# Side-chain swaps in a nanobody designed against YbeY

YbeY is a bacterial endoribonuclease involved in ribosomal RNA maturation. The design site spanned a helix bearing Thr57 and His58, strands bearing Phe70, Glu71 and Asp81, and an adjoining loop. Structures and binding effects reported here were computed, not observed in experiments.

Target sequence: MITINVEQSVLKDEQKLPKDLIMHVQEAVNGTVPMKKDGVIEVAFVSEAHIQRLNRTHRGKDTITDVLSFEYPDQKDIIGDVAICYNQAKRQAQEGILKEVVDLLVHGILHVLGYDHEKSGQDKLMFSLQDKIVDLLL

Starting nanobody: QVQLQESGGGLVQAGGSLRLSCAGSGRLSSLANVAWFRQAPGKEREFVSSIYLSRGDTVYRDSVKGRFTIARDNAANAVYLQMNSLKPEDTAVYYCAAHEGVLSPEYWGQGTQVTVSS

Predicted starting complex, target first:
């Protein structure tokens, strides 16, 4: 069972995810993903400058990106972090910003849970789980 | 609280090698990432290398790629930075830094001096 905490104080009130939507994301993940982990996934919306610094320091890329995720399988309490850049999500959104942010959030959570779309054979599983979870939220 | 201590600095001739160690008061398994930074007199602190402890992924500043190696030593509960083919421009105080989570506040060591003579 996982708990998802979302820090979104950098966002304007109208940009923030509603608390009940965050809870539905948590419930959908716990109900859909076959997991053996208990713990907290910390999610934060961050500025463009902040995510660029994270990308440079931890990925070796000096660019703005939409989402970064970090897994901590050996930790008991916090099992992962997800950083989302709202402004980058807004620039790339094709079906509205809310859907884009929810897609990025679920995508980042699945990475924390050990799914990796860049390995052969895992990309279909991860995107299938992502689509299934997002469909439960609509 | 995690407290970090660097060791292994010193004076070395150009082309020589040093190994820095970053040891924590707590277990490394509680940390997400360990990184090395350096600061020469009158310059800004700069990133050198990092290791993501869960997967072992490493990042290097371009100027040290192929010369420096960062790695975890679980037996010693430490992270080391092996520095080969040292150059005078590598002269700096080297700091290790760590996070419990990448979005969490950083812990910093006190620094260890590395001096590379020509």
């Amino acid at each position: 069972m996982i708990t998802i905490n979302v820090e979104q104080s950098v966002l304007k009130d109208e940009q923030k995810l509603p608390k009940d939507l965050i809870m539905h994301v948590q419930e959908a993940v716990n109900g859909t993903v076959p997991m053996k982990k208990d713990g907290v996934i910390e999610v934060a919306f961050v500025s463009e400058a902040h995510i660029q610094r994270l990308n440079r320091t931890h990925r070796g890329k000096d660019t703005i990106t939409d989402v970064l995720s970090f897994e901590y399988p050996d930790q008991k309490d916090i099992i992962g972090d997800v950083a989302i850049c709202y402004n980058q999500a807004k620039r790339q959104a094709q079906e509205g910003i809310l859907k884009e942010v929810v897609d990025l959030l679920v995508h980042g959570i699945l990475h924390v849970l050990g799914y990796d779309h860049e390995k052969s054979g895992q990309d279909k599983l991860m995107f299938s789980l992502q689509d299934k979870i997002v469909d439960l939220l609509l | 609280q995690v407290q970090l201590q660097e060791s292994g600095g010193g004076l070395v001739q150009a082309g020589g090698s040093l190994r820095l160690s970053c040891a924590g008061s707590g277990r490394l398994s509680s940390l997400a990432n360990v990184a090395w930074f350096r600061q020469a007199p009158g310059k800004e602190r700069e990133f050198v290398s990092s290791i993501y402890l869960s997967r072992g992924d490493t990042v290097y500043r371009d100027s040290v790629k192929g010369r420096f190696t960062i790695a975890r030593d679980n037996a010693a509960n430490a992270v080391y930075l092996q520095m080969n083919s040292l150059k005078p421009e590598d002269t700096a105080v080297y700091y290790c830094a760590a996070h419990e989570g990448v979005l969490s506040p950083e812990y910093w060591g006190q620094g260890t001096q590395v001096t590379v003579s020509s």

Residues were numbered sequentially along each chain, without an antibody scheme. Each step altered the current lead, the best binder so far, and was compared with it.

## 1. CDR3 positions 102 and 103

Val102Ile and Leu103Pro changed neighbouring residues. Val102 had touched target His58 and Phe70, with backbone hydrogen bonds to Tyr72 and Asp81; Leu103 had rested on target Asp81. The pair was predicted to impair binding severely. No reliable pose emerged, though proline may have constrained the hydrogen-bonding backbone.

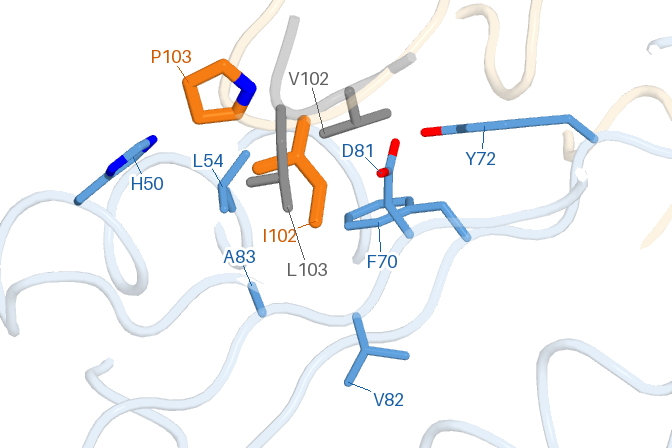
Val102Ile and Leu103Pro near target Phe70 and Asp81, with old side chains gray, new ones orange and target residues blue. Throughout, dashed lines are the polar contacts of just the one model drawn; a bond that most other predictions lack is treated as absent in the text.

## 2. Positions 33 and 102

Asn33Ser shortened a CDR1 residue lying against target His58, while Val102Tyr enlarged the valine on target His58 and Phe70. Predicted affinity decreased sharply. The binder could not be placed with confidence, perhaps because tyrosine was too bulky.

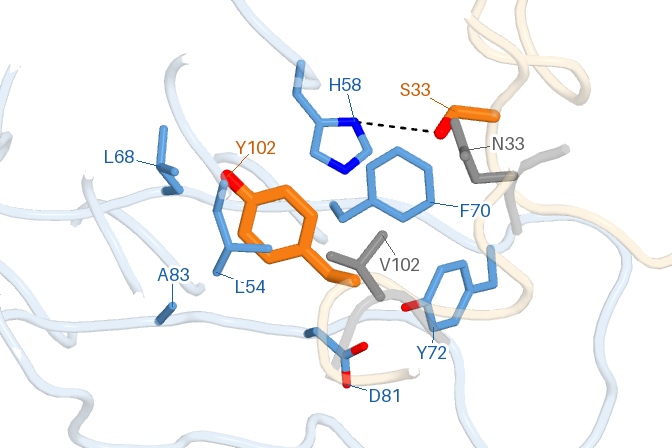
Val102Tyr and Asn33Ser near target His58, Phe70 and Asp81.

## 3. Positions 31 and 99

Leu31Phe replaced a CDR1 residue that grazed target Gln75, and His99Ile a CDR3 residue without a lasting contact. This design outperformed the start in silico and became the current lead. The pose shifted: Ile99 settled on target His58 and Phe70, while Phe31 only brushed Tyr72 and Pro73. Nonpolar packing against the rings plausibly outweighed lost hydrogen bonds to target Gln75 and Thr57.

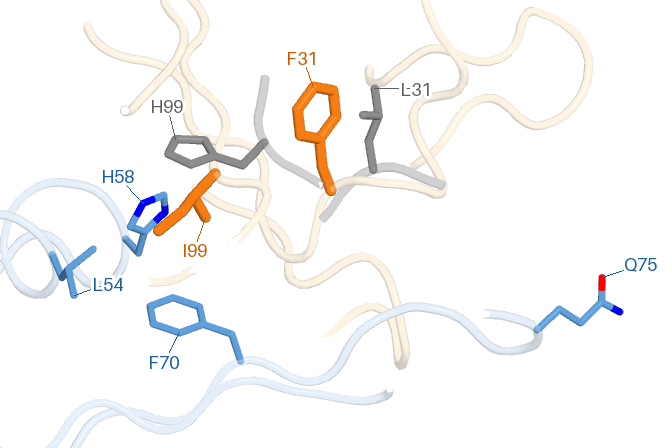
His99Ile and Leu31Phe near target His58, Phe70 and Gln75.

## 4. Positions 54 and 101

Ser54Glu altered a CDR2 serine that hydrogen-bonded to target Glu71 and touched Pro73. Gly101Asn altered a CDR3 glycine whose backbone bonded to target Tyr72. The variant was predicted to bind more weakly. Both residues kept their packing partners without those hydrogen bonds, and Glu54 probably suffered from like charge beside target Glu71.

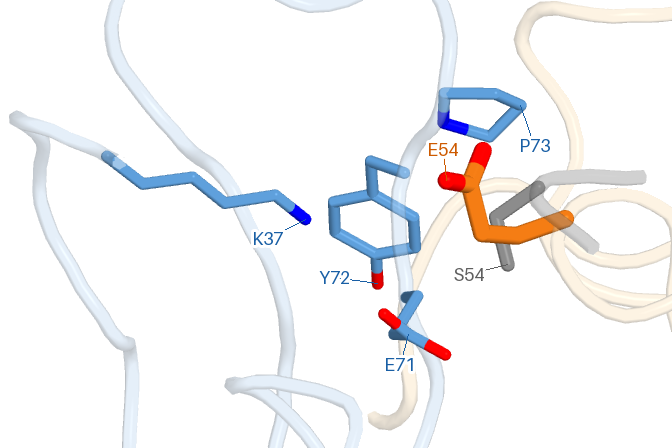
Ser54Glu near target Glu71, Tyr72 and Pro73.

## 5. CDR1 positions 33 and 35

Asn33Asp and Ala35Val replaced an asparagine hydrogen-bonded to target His58 and an alanine just reaching target Thr57. Predicted affinity was essentially unchanged, and neither swap was kept. Asp33 formed a salt bridge with target Arg59 and Val35 met His58, but lost hydrogen bonds from binder positions 33 and 50 may have offset these gains.

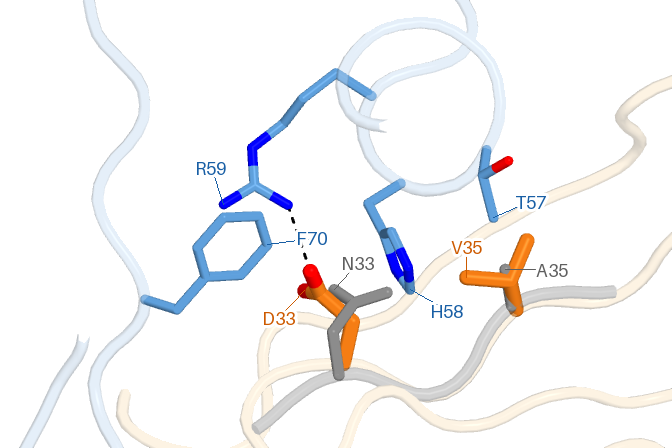
Asn33Asp and Ala35Val near target Thr57, His58 and Arg59.

## 6. CDR2 positions 52 and 54

Tyr52Gly removed a ring lying on target Phe70, and Ser54Ala removed the hydroxyl bonded to target Glu71. Together they were predicted to improve binding, and both were carried forward. Gly52 made no persistent contact, but Ala54 lay against target Glu71, Tyr72 and Pro73, and binder Leu53 and Arg55 gained packing. Smaller residues may have let the loop sit closer.

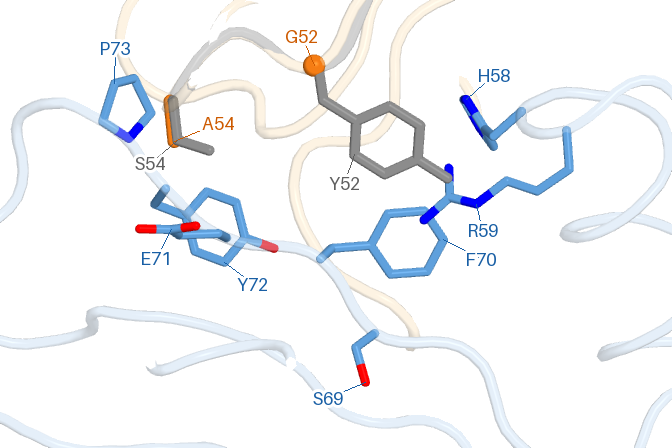
Ser54Ala and Tyr52Gly near target Phe70, Glu71 and Pro73.

## 7. CDR3 positions 99 and 103

Ile99Gly removed the side chain on target His58 and Phe70; Leu103Gly removed one that now lay on target Glu7 and Ala44. The swaps were predicted to destabilize the complex greatly. No dependable pose remained, consistent with lost hydrophobic packing and a more flexible loop.

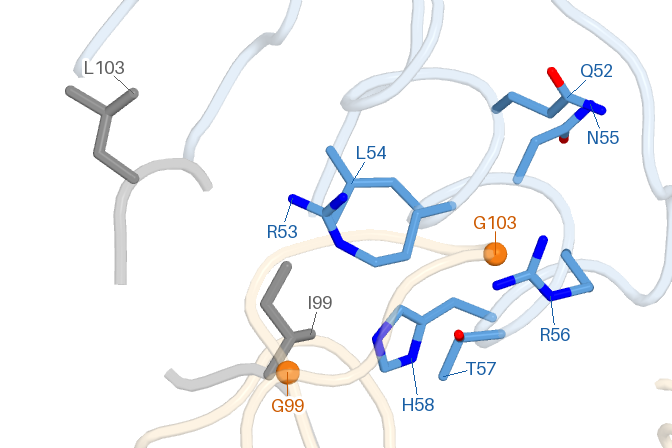
Leu103Gly and Ile99Gly laid onto the earlier pose, with target Leu54, Thr57 and His58.

## 8. CDR3 positions 98 and 99

Ala98Thr changed a residue skimming target His58, and Ile99Tyr changed the isoleucine on target His58 and Phe70. The variant underperformed in silico. Thr98 had no stable partner, while Tyr99 kept both contacts and added target Leu54, so the contacts did not explain the decline.

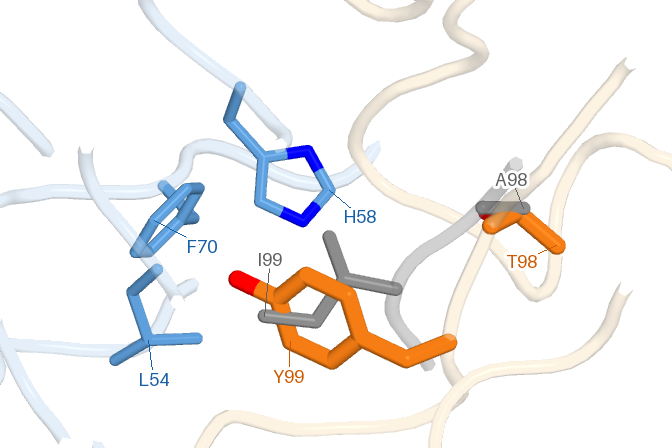
Ile99Tyr and Ala98Thr near target Leu54, His58 and Phe70.

## 9. Positions 54 and 106

Ala54Leu enlarged the residue against target Glu71, Tyr72 and Pro73. Glu106Ser shortened a CDR3 residue that touched target Arg53 and hydrogen-bonded to Thr57. Predicted affinity decreased steeply, leaving no credible pose. Leucine may have crowded CDR2, and serine probably lacked glutamate's reach.

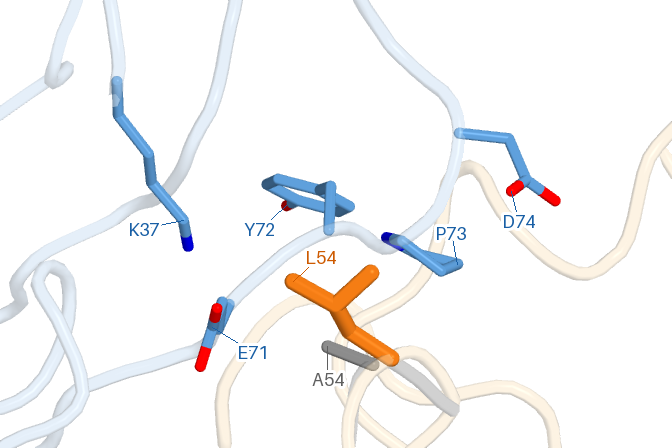
Ala54Leu laid onto the earlier pose, with target Glu71, Tyr72 and Pro73.

## 10. Positions 50 and 102

Ser50Tyr replaced a CDR2 serine bonded to the backbone of target His58. Val102Ser replaced a valine nestled among target Leu54, Phe70, Asp81 and Ala83. The design was predicted to bind far more weakly, and its placement was uncertain. Added bulk at 50 or lost hydrophobicity at 102 could have been responsible.

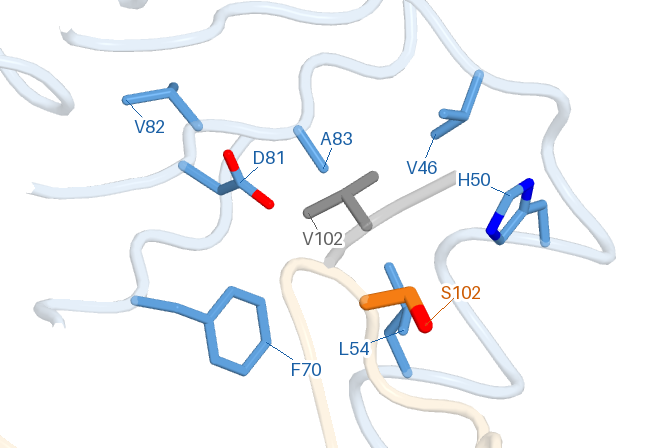
Val102Ser laid onto the earlier pose, with target Leu54, Phe70 and Ala83.

## 11. CDR1 positions 29 and 31

Ser29Arg and Phe31His changed residues in glancing contact with the target, Ser29 at Pro73 and Asp74, and Phe31 at Tyr72 and Pro73. The pair was predicted to impair binding. Arg29 found no regular partner, and His31 met target Tyr72. The pose moved and binder Ala32 left target Phe70 and Tyr72, a likely cost.

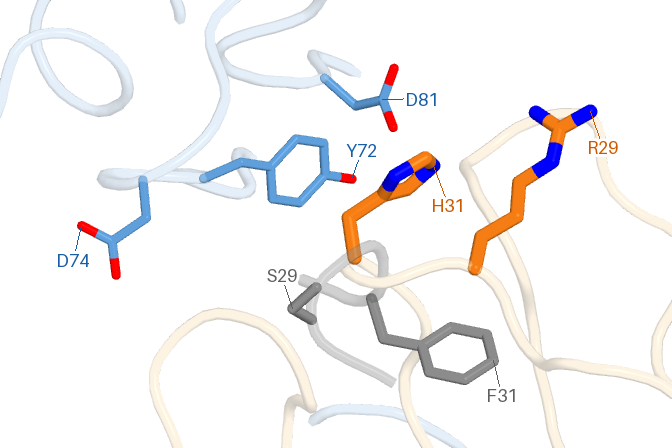
Phe31His and Ser29Arg near target Tyr72 and Asp74.

## 12. CDR1 positions 29 and 31

Ser29Leu and Phe31Ser altered the same residues beside target Pro73. Predicted affinity decreased. Leu29 held no contact, Ser31 touched target Gln75, and binder Ala32 again lost both aromatic partners. Phe31 may therefore have helped to position CDR1 despite touching little itself.

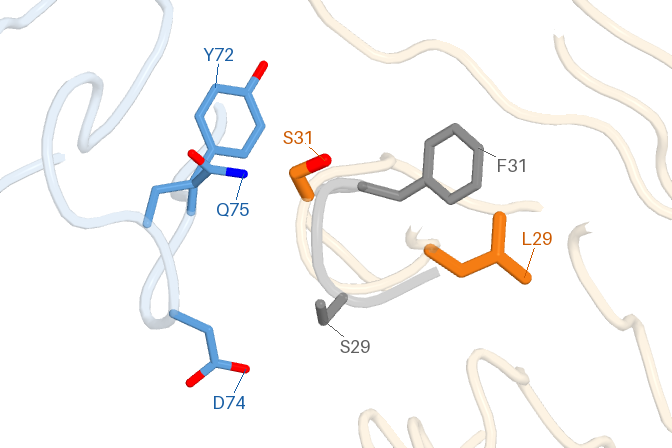
Phe31Ser and Ser29Leu near target Tyr72 and Gln75.

## 13. Positions 55 and 103

Arg55Asn replaced a CDR2 arginine that formed a salt bridge with target Glu71, touched Gly114 and lay near the like-charged Lys37. Leu103Ser replaced the leucine on target Glu7 and Ala44. The variant underperformed badly in silico. No trustworthy pose was obtained, perhaps reflecting the loss of both charge pairing and nonpolar packing.

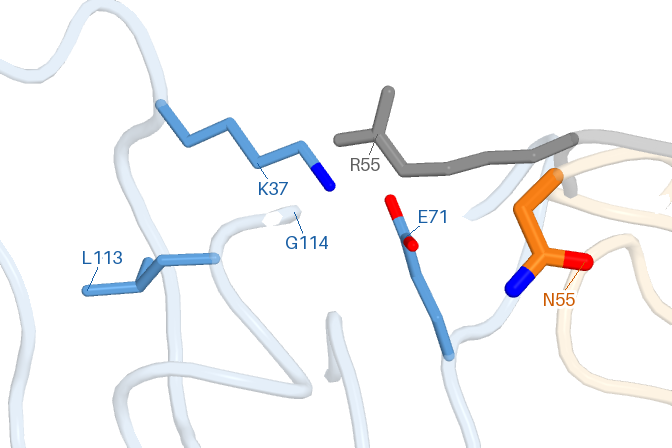
Arg55Asn laid onto the earlier pose, with target Lys37, Glu71 and Gly114.

## 14. Positions 33 and 101

Asn33Lys changed the asparagine bonded to target His58, and Gly101Thr a glycine now just brushing target Tyr72 and Asp81. These swaps were predicted to destabilize the complex markedly. Thr101 nevertheless touched target Phe70 and hydrogen-bonded to Tyr72 and Asp81. Lys33 stayed on target His58 without the hydrogen bond, and its charge may have been unfavourable near Arg59.

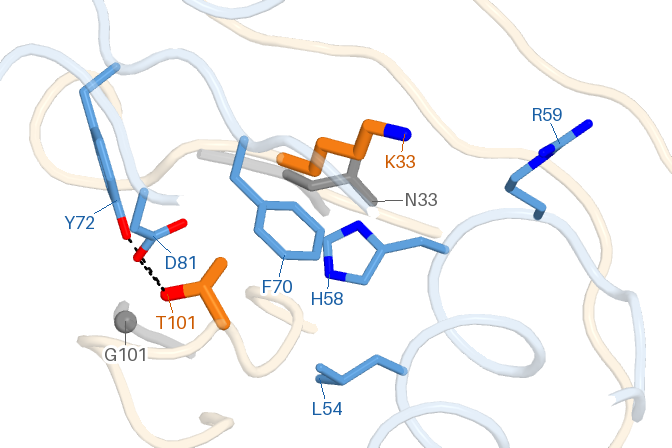
Asn33Lys and Gly101Thr near target His58, Arg59, Tyr72 and Asp81.

## 15. CDR3 positions 102 and 106

Val102Met lengthened the valine on target Leu54 and Phe70, whose backbone bonded to His50 and Asp81. Glu106Gln neutralized the glutamate on target Arg53 and Thr57. Much weaker binding was predicted. Met102 reached target Ala44 but lost Leu54, Phe70 and the Asp81 hydrogen bond, while Gln106 disengaged. Shape and charge probably both mattered.

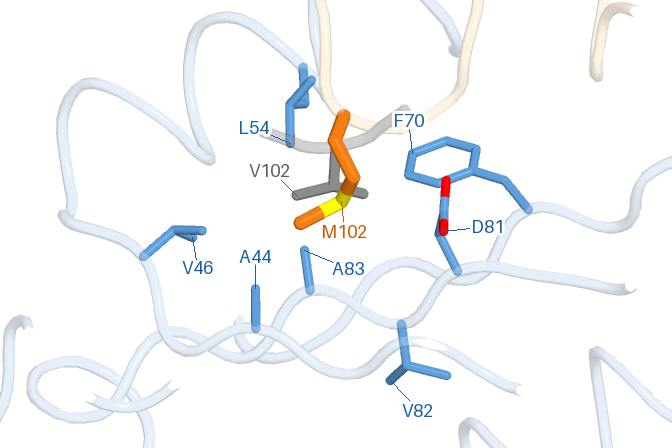
Val102Met near target Ala44, Leu54, Phe70 and Asp81.

## 16. Positions 30 and 53

Ser30Pro replaced a CDR1 serine grazing target Tyr72 and Gln75, and Leu53Phe a CDR2 leucine on target Pro73. The pair was predicted to impair binding strongly. In the shifted pose, Pro30 had no lasting contact and Phe53 lay on target Phe70 and Tyr72, possibly displacing binder Ala32, which lost both.

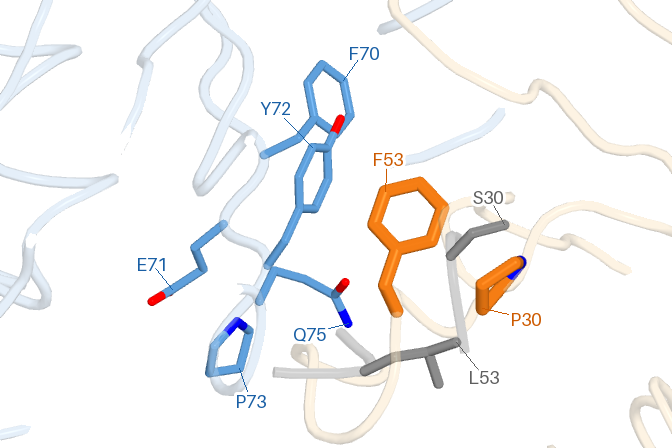
Leu53Phe and Ser30Pro near target Phe70, Tyr72 and Pro73.

## 17. Positions 35 and 103

Ala35Gln enlarged the alanine beside target Thr57, and Leu103Tyr the leucine on target Glu7 and Ala44. Predicted affinity decreased substantially. Gln35 touched target Thr57, and Tyr103 exchanged target Glu7 for His50. Binder Ile99 lost target Phe70, suggesting that the extra bulk disturbed CDR3.

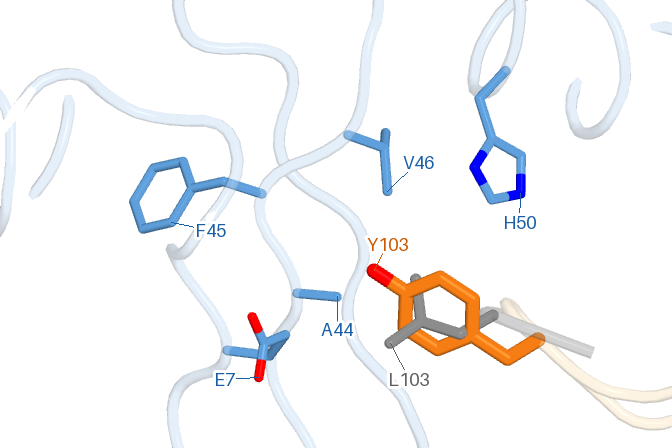
Leu103Tyr near target Glu7, Ala44 and His50.

## 18. CDR1 positions 28 and 33

Leu28Ile changed a residue with no regular target contact, and Asn33Val the asparagine bonded to target His58. The design was predicted to bind more tightly and became the current lead. Ile28 remained disengaged, whereas Val33 rested on target His58 and Phe70, and binder Ile99 traded His58 for Leu54 and Thr57. Broader nonpolar packing probably outweighed the lost hydrogen bond, although Val33 was not tested alone.

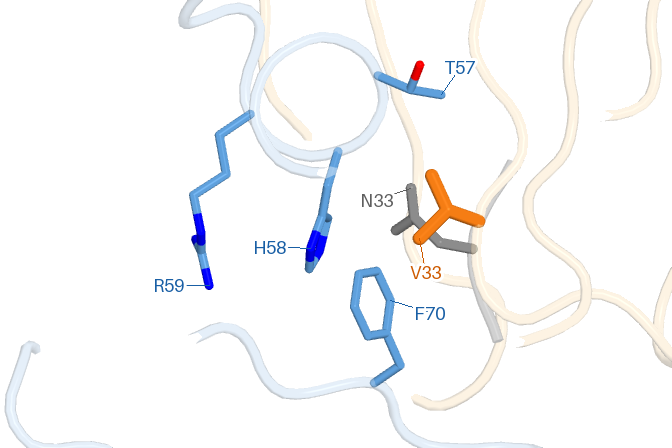
Asn33Val near target Thr57, His58 and Phe70.

## The best design

The best design combined Leu28Ile, Leu31Phe, Asn33Val, Tyr52Gly, Ser54Ala and His99Ile. It outperformed the start in silico by a wide margin, with a confidently modelled interface.

Final nanobody: QVQLQESGGGLVQAGGSLRLSCAGSGRISSFAVVAWFRQAPGKEREFVSSIGLARGDTVYRDSVKGRFTIARDNAANAVYLQMNSLKPEDTAVYYCAAIEGVLSPEYWGQGTQVTVSS

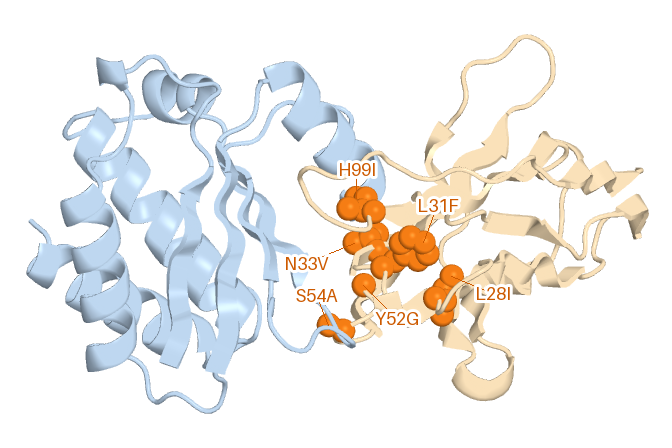
The final complex, with the target pale blue, the binder pale orange and side chains that differ from the start as orange spheres.

## What the target wants from a binder

Because swaps came in pairs, preferences at single positions remained inferences. The predictions favoured compact nonpolar side chains around target Phe70 and its neighbours Leu54, His58 and Tyr72, supplied by binder Ala32, Val33, Ile99 and Val102. They also favoured Leu103 against target Glu7 and Ala44, and small CDR2 residues, Gly52 and Ala54, with the alanine beside target Glu71 and Pro73.

Polar contacts framed this core. Binder Arg55 paired with target Glu71, Glu106 lay on target Arg53 and bonded to Thr57, Ser50 bonded to the target His58 backbone, and the Val102 backbone bonded to target His50 and Asp81.

The predictions disfavoured every variant that replaced binder Val102, Leu103, Gly101 or Glu106, or removed Phe31. They also argued against bulk at binder positions 50, 53 and 54, tyrosine or glycine at 99, and like charges beside target Glu71 or Arg59.